The starting design was an 83-residue minibinder that laid two helices across a loop-rich patch of its target, a minor tail protein from Arquatrovirinae (the sequence shown may be a single domain).

Target sequence: MGLNIWPPPVMNRPWILFTPEIYSTSDLNTPVASTPSATGCRYKYLDRTTVLALVDVTVNAAVTSVCCSLPVPAAHRQILSGTAALFGSSTPADQSGMAYMLSTQEHIVIAAYTQGYRNAASGNIFRYHVIYTVDAA

Starting binder: SIPRLRRQLERLKEQIDAVLDQIHVAHKQLSAEFAAARQQGSSPAIEAAIRRLQRRLQRLFAEYAALQREYNRVLEELEEEEQ

Predicted complex (target, then binder):
């Protein structure tokens, strides 16, 4: 028999690898060149309606108002719990902020209360780890 | 009733969408003002526009938070009714 673990494992649900895409919020139909981490982009269901998602993507072109795709569409547009950051930006400096779904249920934009959207340069890294609500399967 | 609660959630989703659209527009405008300041140097007009947009964003985020709390409250009630 297997290990007797207490409290019970929170999840027997698997981590699922996925390939995120980078966009500008001005053109959600044309992916921007990017290199996702082979192991850093994954998600799992925490329950029927809750997803934890992690992303690490190197952006390989300049892009205004950068956003990154989610693995599963959100149940509605929402401000997600967690963090998102764009590393390597020179000005304003590398910024953590609340992750926002401001245009679709499928993308995360990085913004802060006192600042606008972030632009990315080639070589910047878009990273998020978020928990959000999805429709039940 | 379950149908009434579902309709209430749909109305709240629409209100949240509308607030997020306004937040989106305000962030785009704020980005443009910061870009203008970088290109041509800041001015009193640019600084006033930035402050106005930042105050607007603060109000919009408060409105969003209130709507999200109500959405969560209604969702919990619906889940209880569905048991």
């Amino acid at each position: 028999m297997g290990l007797n673990i207490w409290p019970p494992p929170v999840m027997n649900r698997p981590w699922i690898l996925f390939t995120p895409e980078i966009y500008s919020t001005s053109d959600l139909n044309t992916p921007v060149a990017s290199t996702p981490s082979a192991t850093g982009c994954r998600y799992k269901y925490l329950d029927r309606t809750t997803v934890l998602a992690l992303v690490d993507v190197t952006v390989n072109a300049a892009v205004t108002s950068v956003c990154c795709s989610l693995p599963v569409p959100a149940a509605h547009r929402q401000i997600l719990s967690g963090t998102a950051a764009l590393f390597g930006s020179s000005t304003p400096a590398d910024q953590s902020g609340m992750a926002y779904m401001l245009s679709t249920q499928e993308h995360i934009v990085i913004a802060a209360y006192t600042q606008g959207y972030r632009n990315a340069a080639s070589g910047n890294i878009f990273r998020y780890h978020v928990i959000y609500t999805v429709d039940a399967a | 009733s379950i149908p009434r609660l579902r309709r209430q959630l749909e109305r709240l989703k629409e209100q949240i969408d509308a607030v997020l659209d306004q937040i989106h527009v305000a962030h785009k405008q704020l980005s443009a003002e910061f870009a203008a300041a970088r290109q041509q140097g800041s001015s009193p007009a640019i600084e006033a526009a930035i402050r106005r947009l930042q105050r607007r964003l603060q109000r919009l985020f408060a409105e969003y938070a209130a709507l999200q709390r109500e959405y969560n409250r209604v969702l919990e009630e619906l889940e209880e009714e569905e048991q």

Helix 1 ran from target H76 and R77, the latter forming salt bridges with binder D17 and D21, to the target loop spanning A112 to Y117. Helix 2 ran back alongside it, from binder Q54 at target T114 to binder Y71 at target H76. Every structure and change in binding described here was computed, not measured.

## Trial 1: I23->S/Q54->I

The I23->S/Q54->I variant was set against the starting design, and its predicted binding was inferior. Binder I23, on helix 1, had made no consistent contact with the target, while Q54, on helix 2, had rested against target T114 and hydrogen-bonded to its backbone. An isoleucine side chain cannot make that bond. However, the variant could not be placed reliably, and the two mutations' effects could not be separated. Neither was kept.

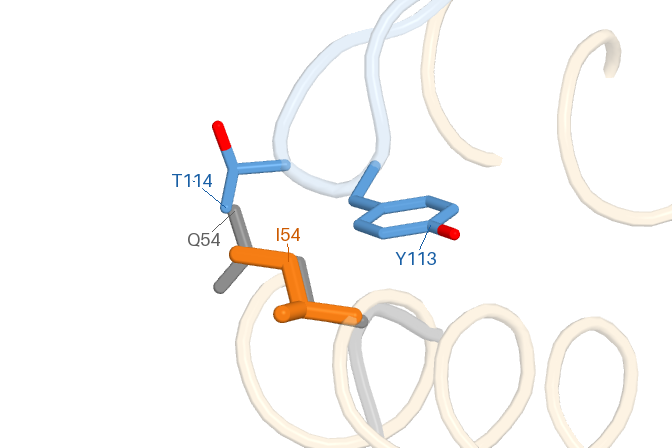
Q54->I near target Y113 and T114, with the variant laid onto the earlier design's pose, the old side chain in gray, the new one in orange and target residues in blue. Throughout, dashed lines are the polar contacts of just the one model drawn; the discussion ignores those that don't recur across predictions.

## Trial 2: Q54->S

With Q54->S applied, predicted binding was reduced. Serine is polar but much shorter than glutamine, so it may have been unable to reach the backbone of target T114. That reading is tentative, because this variant's position on the target was also uncertain. The starting design remained the running best.

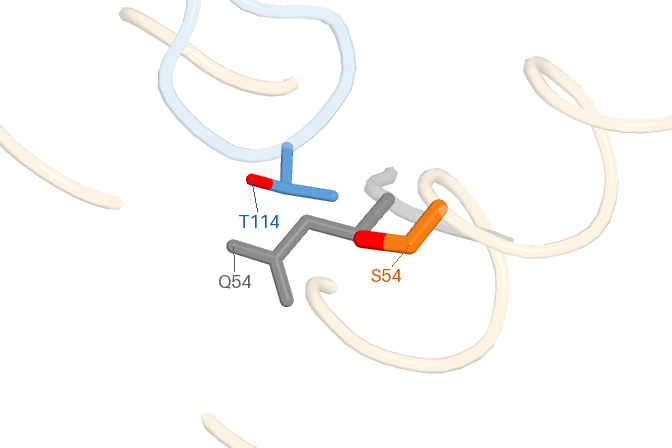
Q54->S beside target T114.

## Trial 3: H27->F

When H27->F was assessed, the binder was predicted to outperform the running best. On helix 1, histidine had touched target A111, G116 and Y117 and hydrogen-bonded to the A112 backbone. Phenylalanine gave up the bond but kept those neighbours and reached target M98 and Y100, suggesting that this site suited a larger, nonpolar ring. Binder L30 and L57 also met target Y113, and binder Q54 moved its hydrogen bond from the backbone of target T114 to that of Y113. The mutation was carried forward.

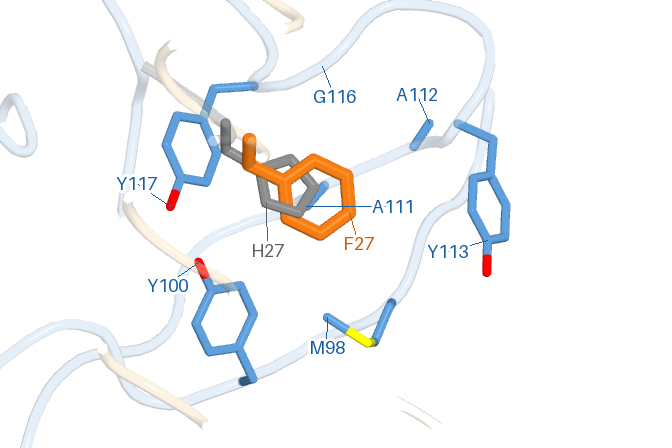
H27->F among target M98, Y100, A111, A112, Y113, G116 and Y117.

## Trial 4: Q54->R

Set against the running best, the Q54->R variant was indistinguishable in predicted binding. Glutamine and arginine both lay against target Y113 and hydrogen-bonded to its backbone. Each is long and can donate a hydrogen bond, so arginine apparently did the same job, with no evident gain from its charge. Glutamine stayed.

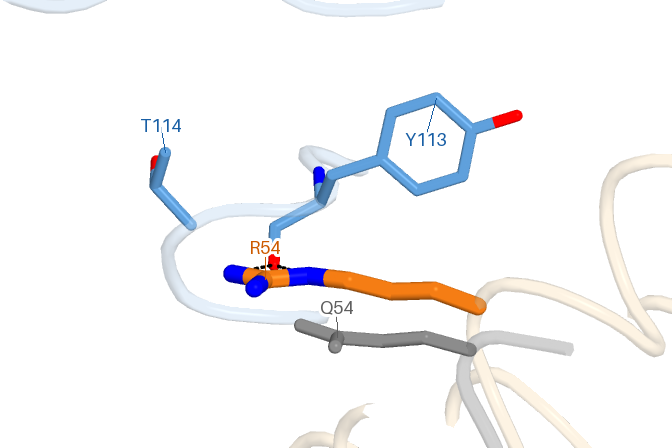
Q54->R beside target Y113 and T114.

## Trial 5: F61->L

With F61->L applied, modelled binding was enhanced. Phenylalanine, in the middle of helix 2, had contacted target I79, M98 and Y113, whereas leucine kept only M98 and Y113. Losing a contact does not itself explain a gain, though the smaller hydrophobic side chain may have let the helix settle more comfortably. L61 joined F27 in the running best.

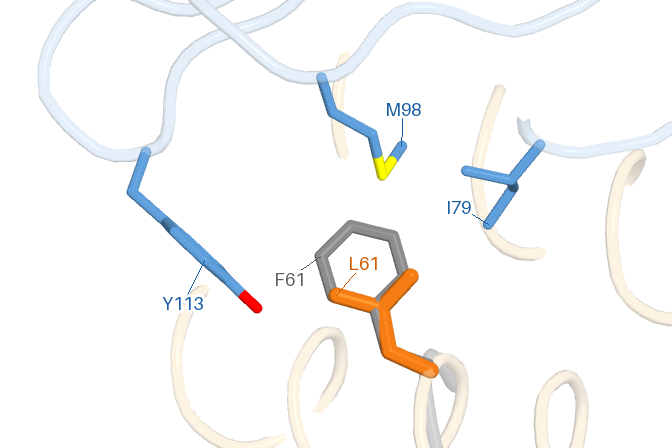
F61->L with target I79, M98 and Y113.

## Trial 6: S31->A

On assessment, the S31->A binder was predicted to underperform the running best. The serine, on helix 1, had hydrogen-bonded to the backbone of target Y117. Alanine lacks the hydroxyl and only grazed target Q115 and G116, so in this setting the bond seemed to be lost with little in return. The mutation was set aside.

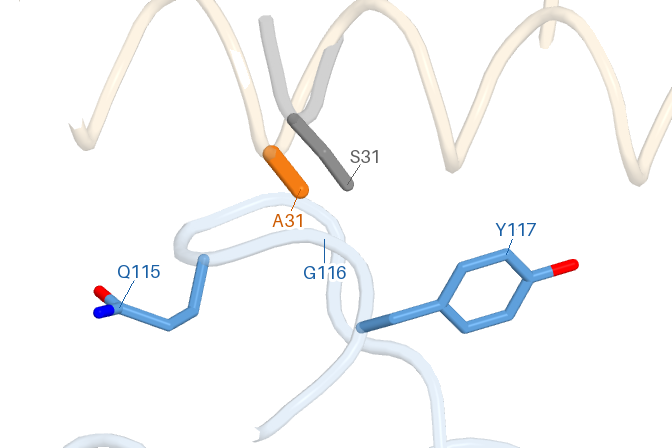
S31->A near target Q115, G116 and Y117.

## Trial 7: F27->L

The F27->L variant was compared with the running best, and its computed binding was far inferior. Leucine touched target A111, G116 and Y117 but no longer reached M98 or A112. Binder L30 also lost its contact with target Y113, and binder Q54 its bond to that residue's backbone. The broad ring probably both filled its own site and helped seat its neighbours. F27 was retained.

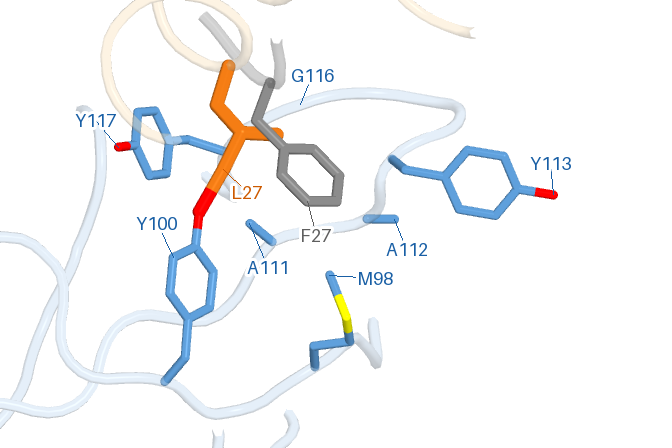
F27->L among target M98, Y100, A111, A112, Y113, G116 and Y117.

## Trial 8: S31->A/Q54->R

With S31->A/Q54->R applied, predicted binding was greatly enhanced. Binder A31 gave up serine's bond to the target Y117 backbone and sat against G116, where the absence of a side chain allows close approach. Binder R54 kept glutamine's bond to the target Y113 backbone and also lay against that residue. Elsewhere, binder H24 moved its hydrogen bond from target Y117 to Y100 and nestled against Y100, and binder D17 pressed against target R77. Binder I23 lost touch with target Y100, and binder F27 stopped leaning on target Y117.

Alone, S31->A had been unfavorable, and Q54->R had been neutral while the binder still carried F61. Together they may have allowed a small reseating of the binder, so neither can take the credit. Both were carried forward.

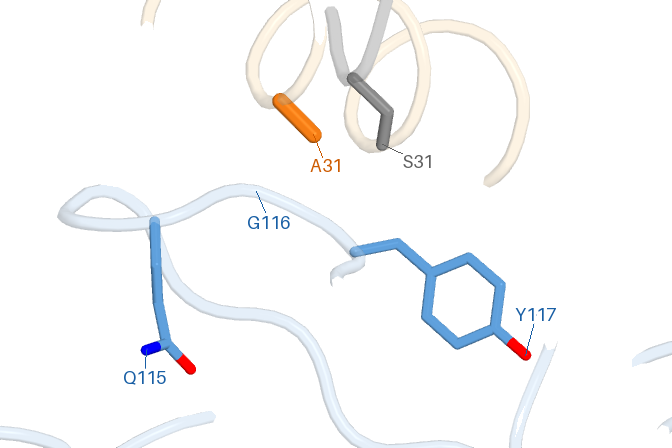
The S31->A mutation of the pair, with target Q115, G116 and Y117.

## Trial 9: D21->E/K28->H

When D21->E/K28->H was assessed, the binder was predicted to fall far short of the running best. On helix 1, D21 had formed a salt bridge with target R77, and K28 had lain against target Y117. Glutamate keeps the charge but carries it farther out, while histidine replaces a flexible chain with a compact ring. Either could have spoiled the fit, but no dependable placement emerged to show which. Both were dropped.

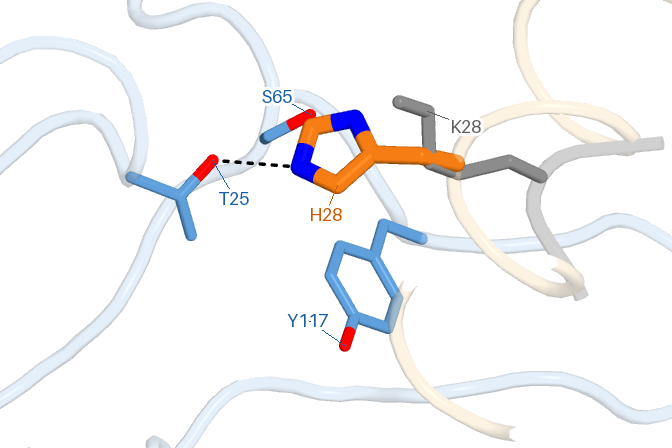
The K28->H mutation of the pair, with target T25, S65 and Y117.

## Trial 10: Y71->S

Set against the running best, the Y71->S variant was far inferior in modelled binding. Tyrosine, late in helix 2, had rested on target H76, which serine scarcely reached. The ring probably steadied this end of the interface, since distant contacts changed too: binder H24 left target Y100, and the backbone hydrogen bond between binder F27 and target Y117 disappeared. Y71 stayed.

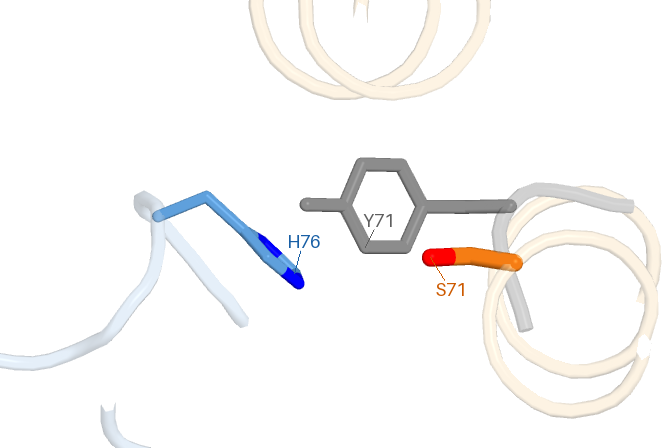
Y71->S beside target H76.

## Trial 11: A31->Y

With A31->Y applied, binding was expected to be maintained. Tyrosine kept alanine's contact with target G116 and extended to Y117 and R118. There was evidently room for a large side chain here, but touching more of the target brought no predicted advantage. The running best kept A31.

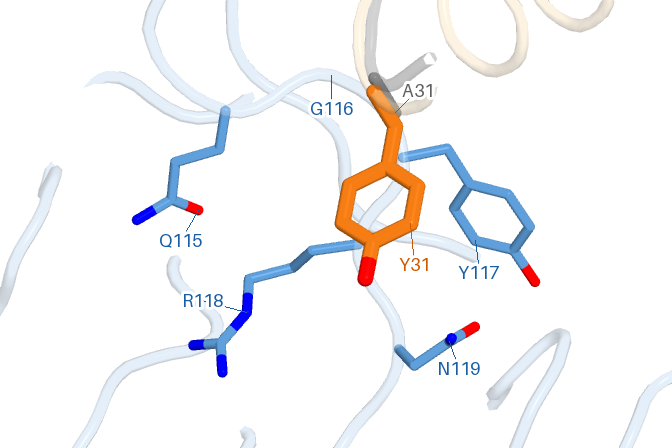
A31->Y along the target stretch from Q115 to N119.

## Trial 12: L57->N

The L57->N binder was predicted to underperform the running best by a wide margin. Leucine, on helix 2, had leaned on target Y113, and asparagine hardly met it. A polar amide is likely a poor substitute for a hydrocarbon surface beside that aromatic residue. Helix 1 contacts also shifted, with binder L20 replacing H24 against target Y100. The mutation was not kept.

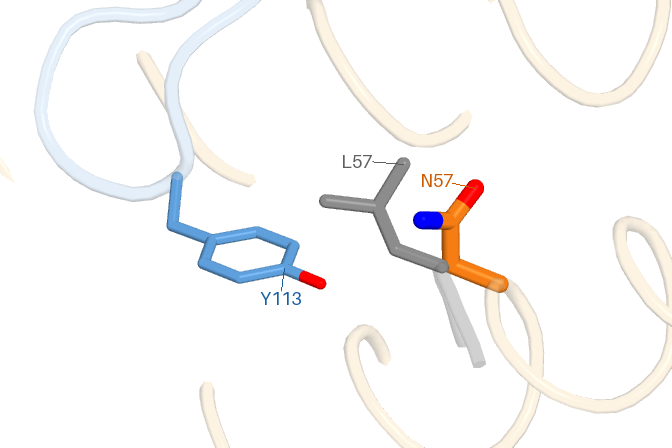
L57->N beside target Y113.

## Trial 13: F34->Y/Q58->F

The F34->Y/Q58->F variant was set against the running best, and its predicted binding was far inferior. Binder F34, late in helix 1, had covered target T114 and Q115, but tyrosine held only T114. On helix 2, Q58 had touched target Y113, whereas phenylalanine found no lasting partner. Binder K28 also came away from target Y117. The extra bulk may have unsettled the fit around this loop, though this trial could not apportion the loss. Neither mutation was adopted.

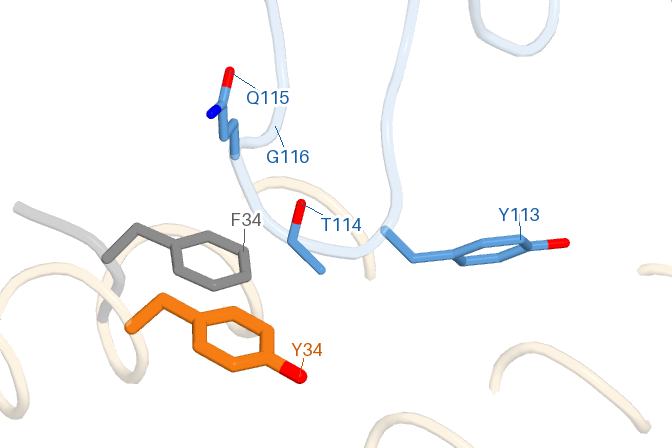
The F34->Y mutation of the pair, with target Y113, T114, Q115 and G116.

## Trial 14: L30->H

With L30->H applied, computed binding was sharply reduced. Leucine, on helix 1, had fitted against target Y113 and G116. Histidine stayed on Y113 and added a hydrogen bond to its backbone, but lost G116, while binder H24 again left target Y100. Burying a polar ring means stripping water from it, a cost the new bond may not have repaid. L30 was retained.

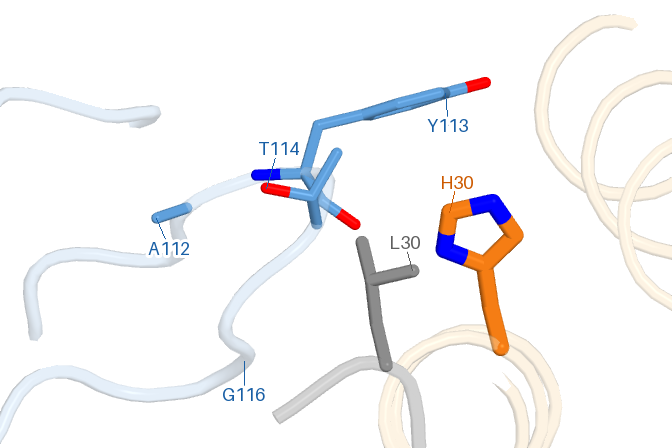
L30->H near target A112, Y113, T114 and G116.

## Trial 15: L61->F

When the reversal L61->F was assessed, the binder was predicted to perform far below the running best. Phenylalanine regained target I79 alongside M98 and Y113, but binder H24 switched from target Y100 back to hydrogen-bonding with Y117, and binder D17 sat less snugly on target R77. This agreed with trial 5 and suggested that the larger ring interfered with seating elsewhere. L61 stayed.

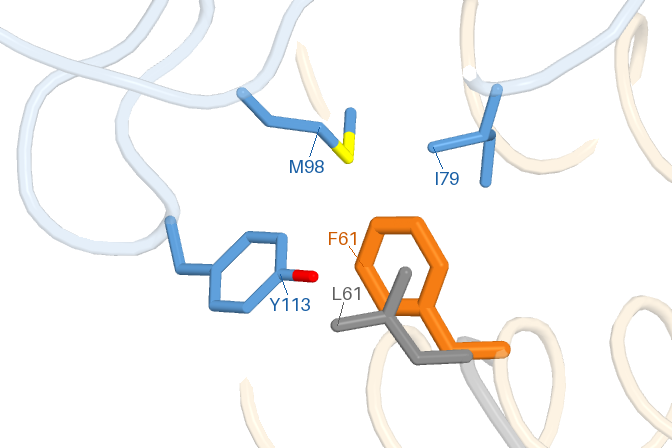
L61->F with target I79, M98 and Y113.

## Trial 16: F34->S

Compared with the running best, the F34->S variant had inferior predicted binding. Serine only brushed target T114 and Q115, which the ring had covered. Binder R54 gained a hydrogen bond to the target T114 backbone and binder Q58 one to target Y113, while binder L61 lost contact with Y113. The added bonds apparently did not make up for the lost nonpolar surface, and F34 was kept.

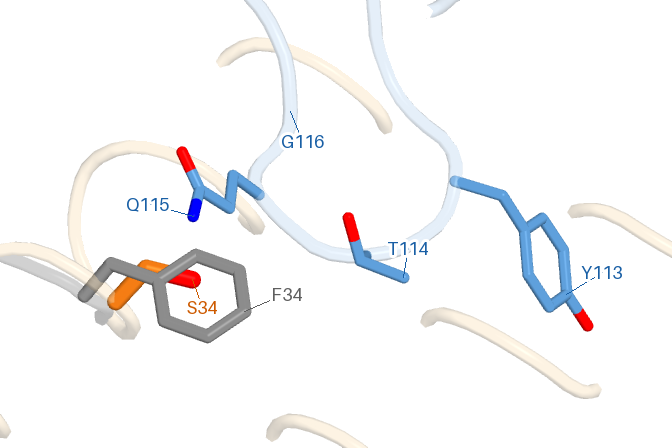
F34->S near target Y113, T114, Q115 and G116.

## Trial 17: Q58->S

With Q58->S applied, modelled binding was maintained. Glutamine had rested against target Y113, whereas serine hydrogen-bonded to it through both side chain and backbone. One kind of contact seemed to replace the other at about equal value. The running best kept Q58.

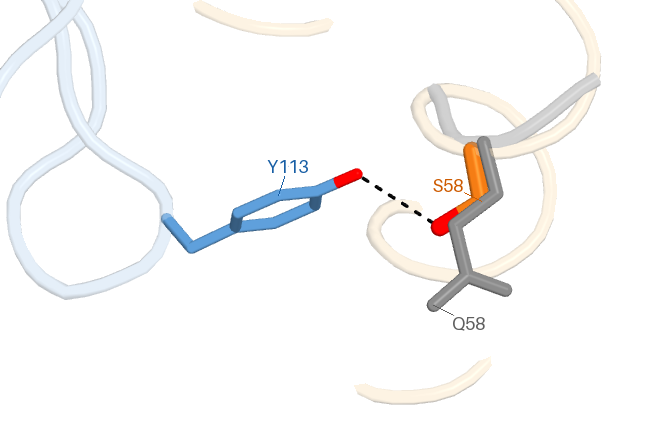
Q58->S beside target Y113.

## Trial 18: F34->Y

Assessed with F34->Y alone, the binder was predicted to underperform the running best. Tyrosine kept target T114 and Q115, reached Y113 and hydrogen-bonded to its backbone, so the contacts do not explain the loss. Partly burying the hydroxyl may have carried a cost. The drop was smaller than in trial 13, suggesting that Q58->F had added to the harm there. The mutation was not kept.

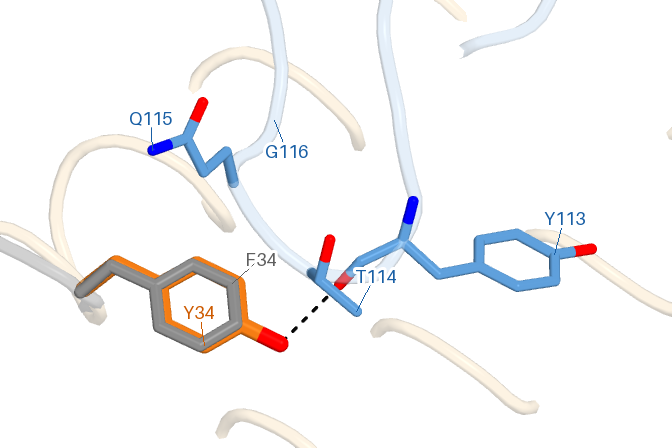
F34->Y near target Y113, T114, Q115 and G116.

## The final design and what the target wants

The best design overall came from trial 8 and carried H27->F/S31->A/Q54->R/F61->L. Its predicted binding was far better than that of the starting design, and its interface was modelled with confidence.

Final binder: SIPRLRRQLERLKEQIDAVLDQIHVAFKQLAAEFAAARQQGSSPAIEAAIRRLRRRLQRLLAEYAALQREYNRVLEELEEEEQ

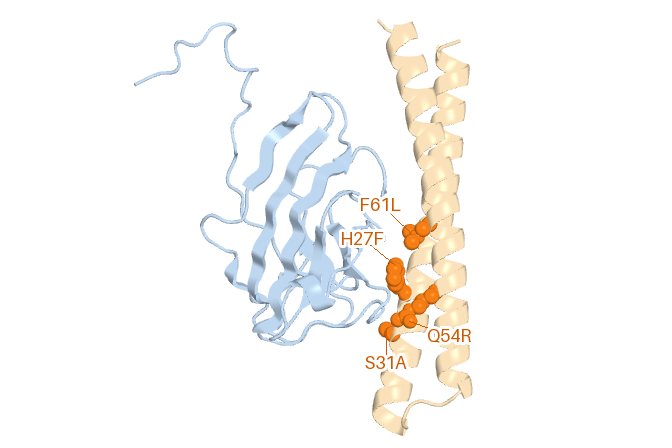
The whole final complex, with the target in pale blue, the binder in pale orange and the side chains that differ from the start as orange spheres.

The predictions favored a nonpolar centre with carefully matched side-chain sizes. Binder position 27 did best with phenylalanine, reaching target M98, Y100 and A112, while position 61 did better with leucine than with phenylalanine. Leucines at binder positions 30 and 57 flanked target Y113, and the polar replacement tried at each was very costly. Toward the ends of the interface, the predictions favored aromatic rings: binder F34 over target T114 and Q115, and binder Y71 on target H76.

Around that centre, they favored a long hydrogen-bond donor at binder position 54, best as arginine paired with alanine at 31. With that arginine present, position 31 also accepted tyrosine, and position 58 accepted serine. Binder D17 and D21 at target R77, and binder K28 at target Y117, appeared worth preserving, although D17 was never varied and the other two were changed only together. Binder H24, Y64 and Q68 supplied hydrogen bonds but were likewise never mutated.

The predictions argued against shrinking the binder's rings at 27, 34 or 71, adding polarity at 30, 34 or 57, and enlarging the leucine at 61. An extra hydrogen bond or contact was not enough to recommend a mutation, since several variants gained one and were still predicted to bind less well.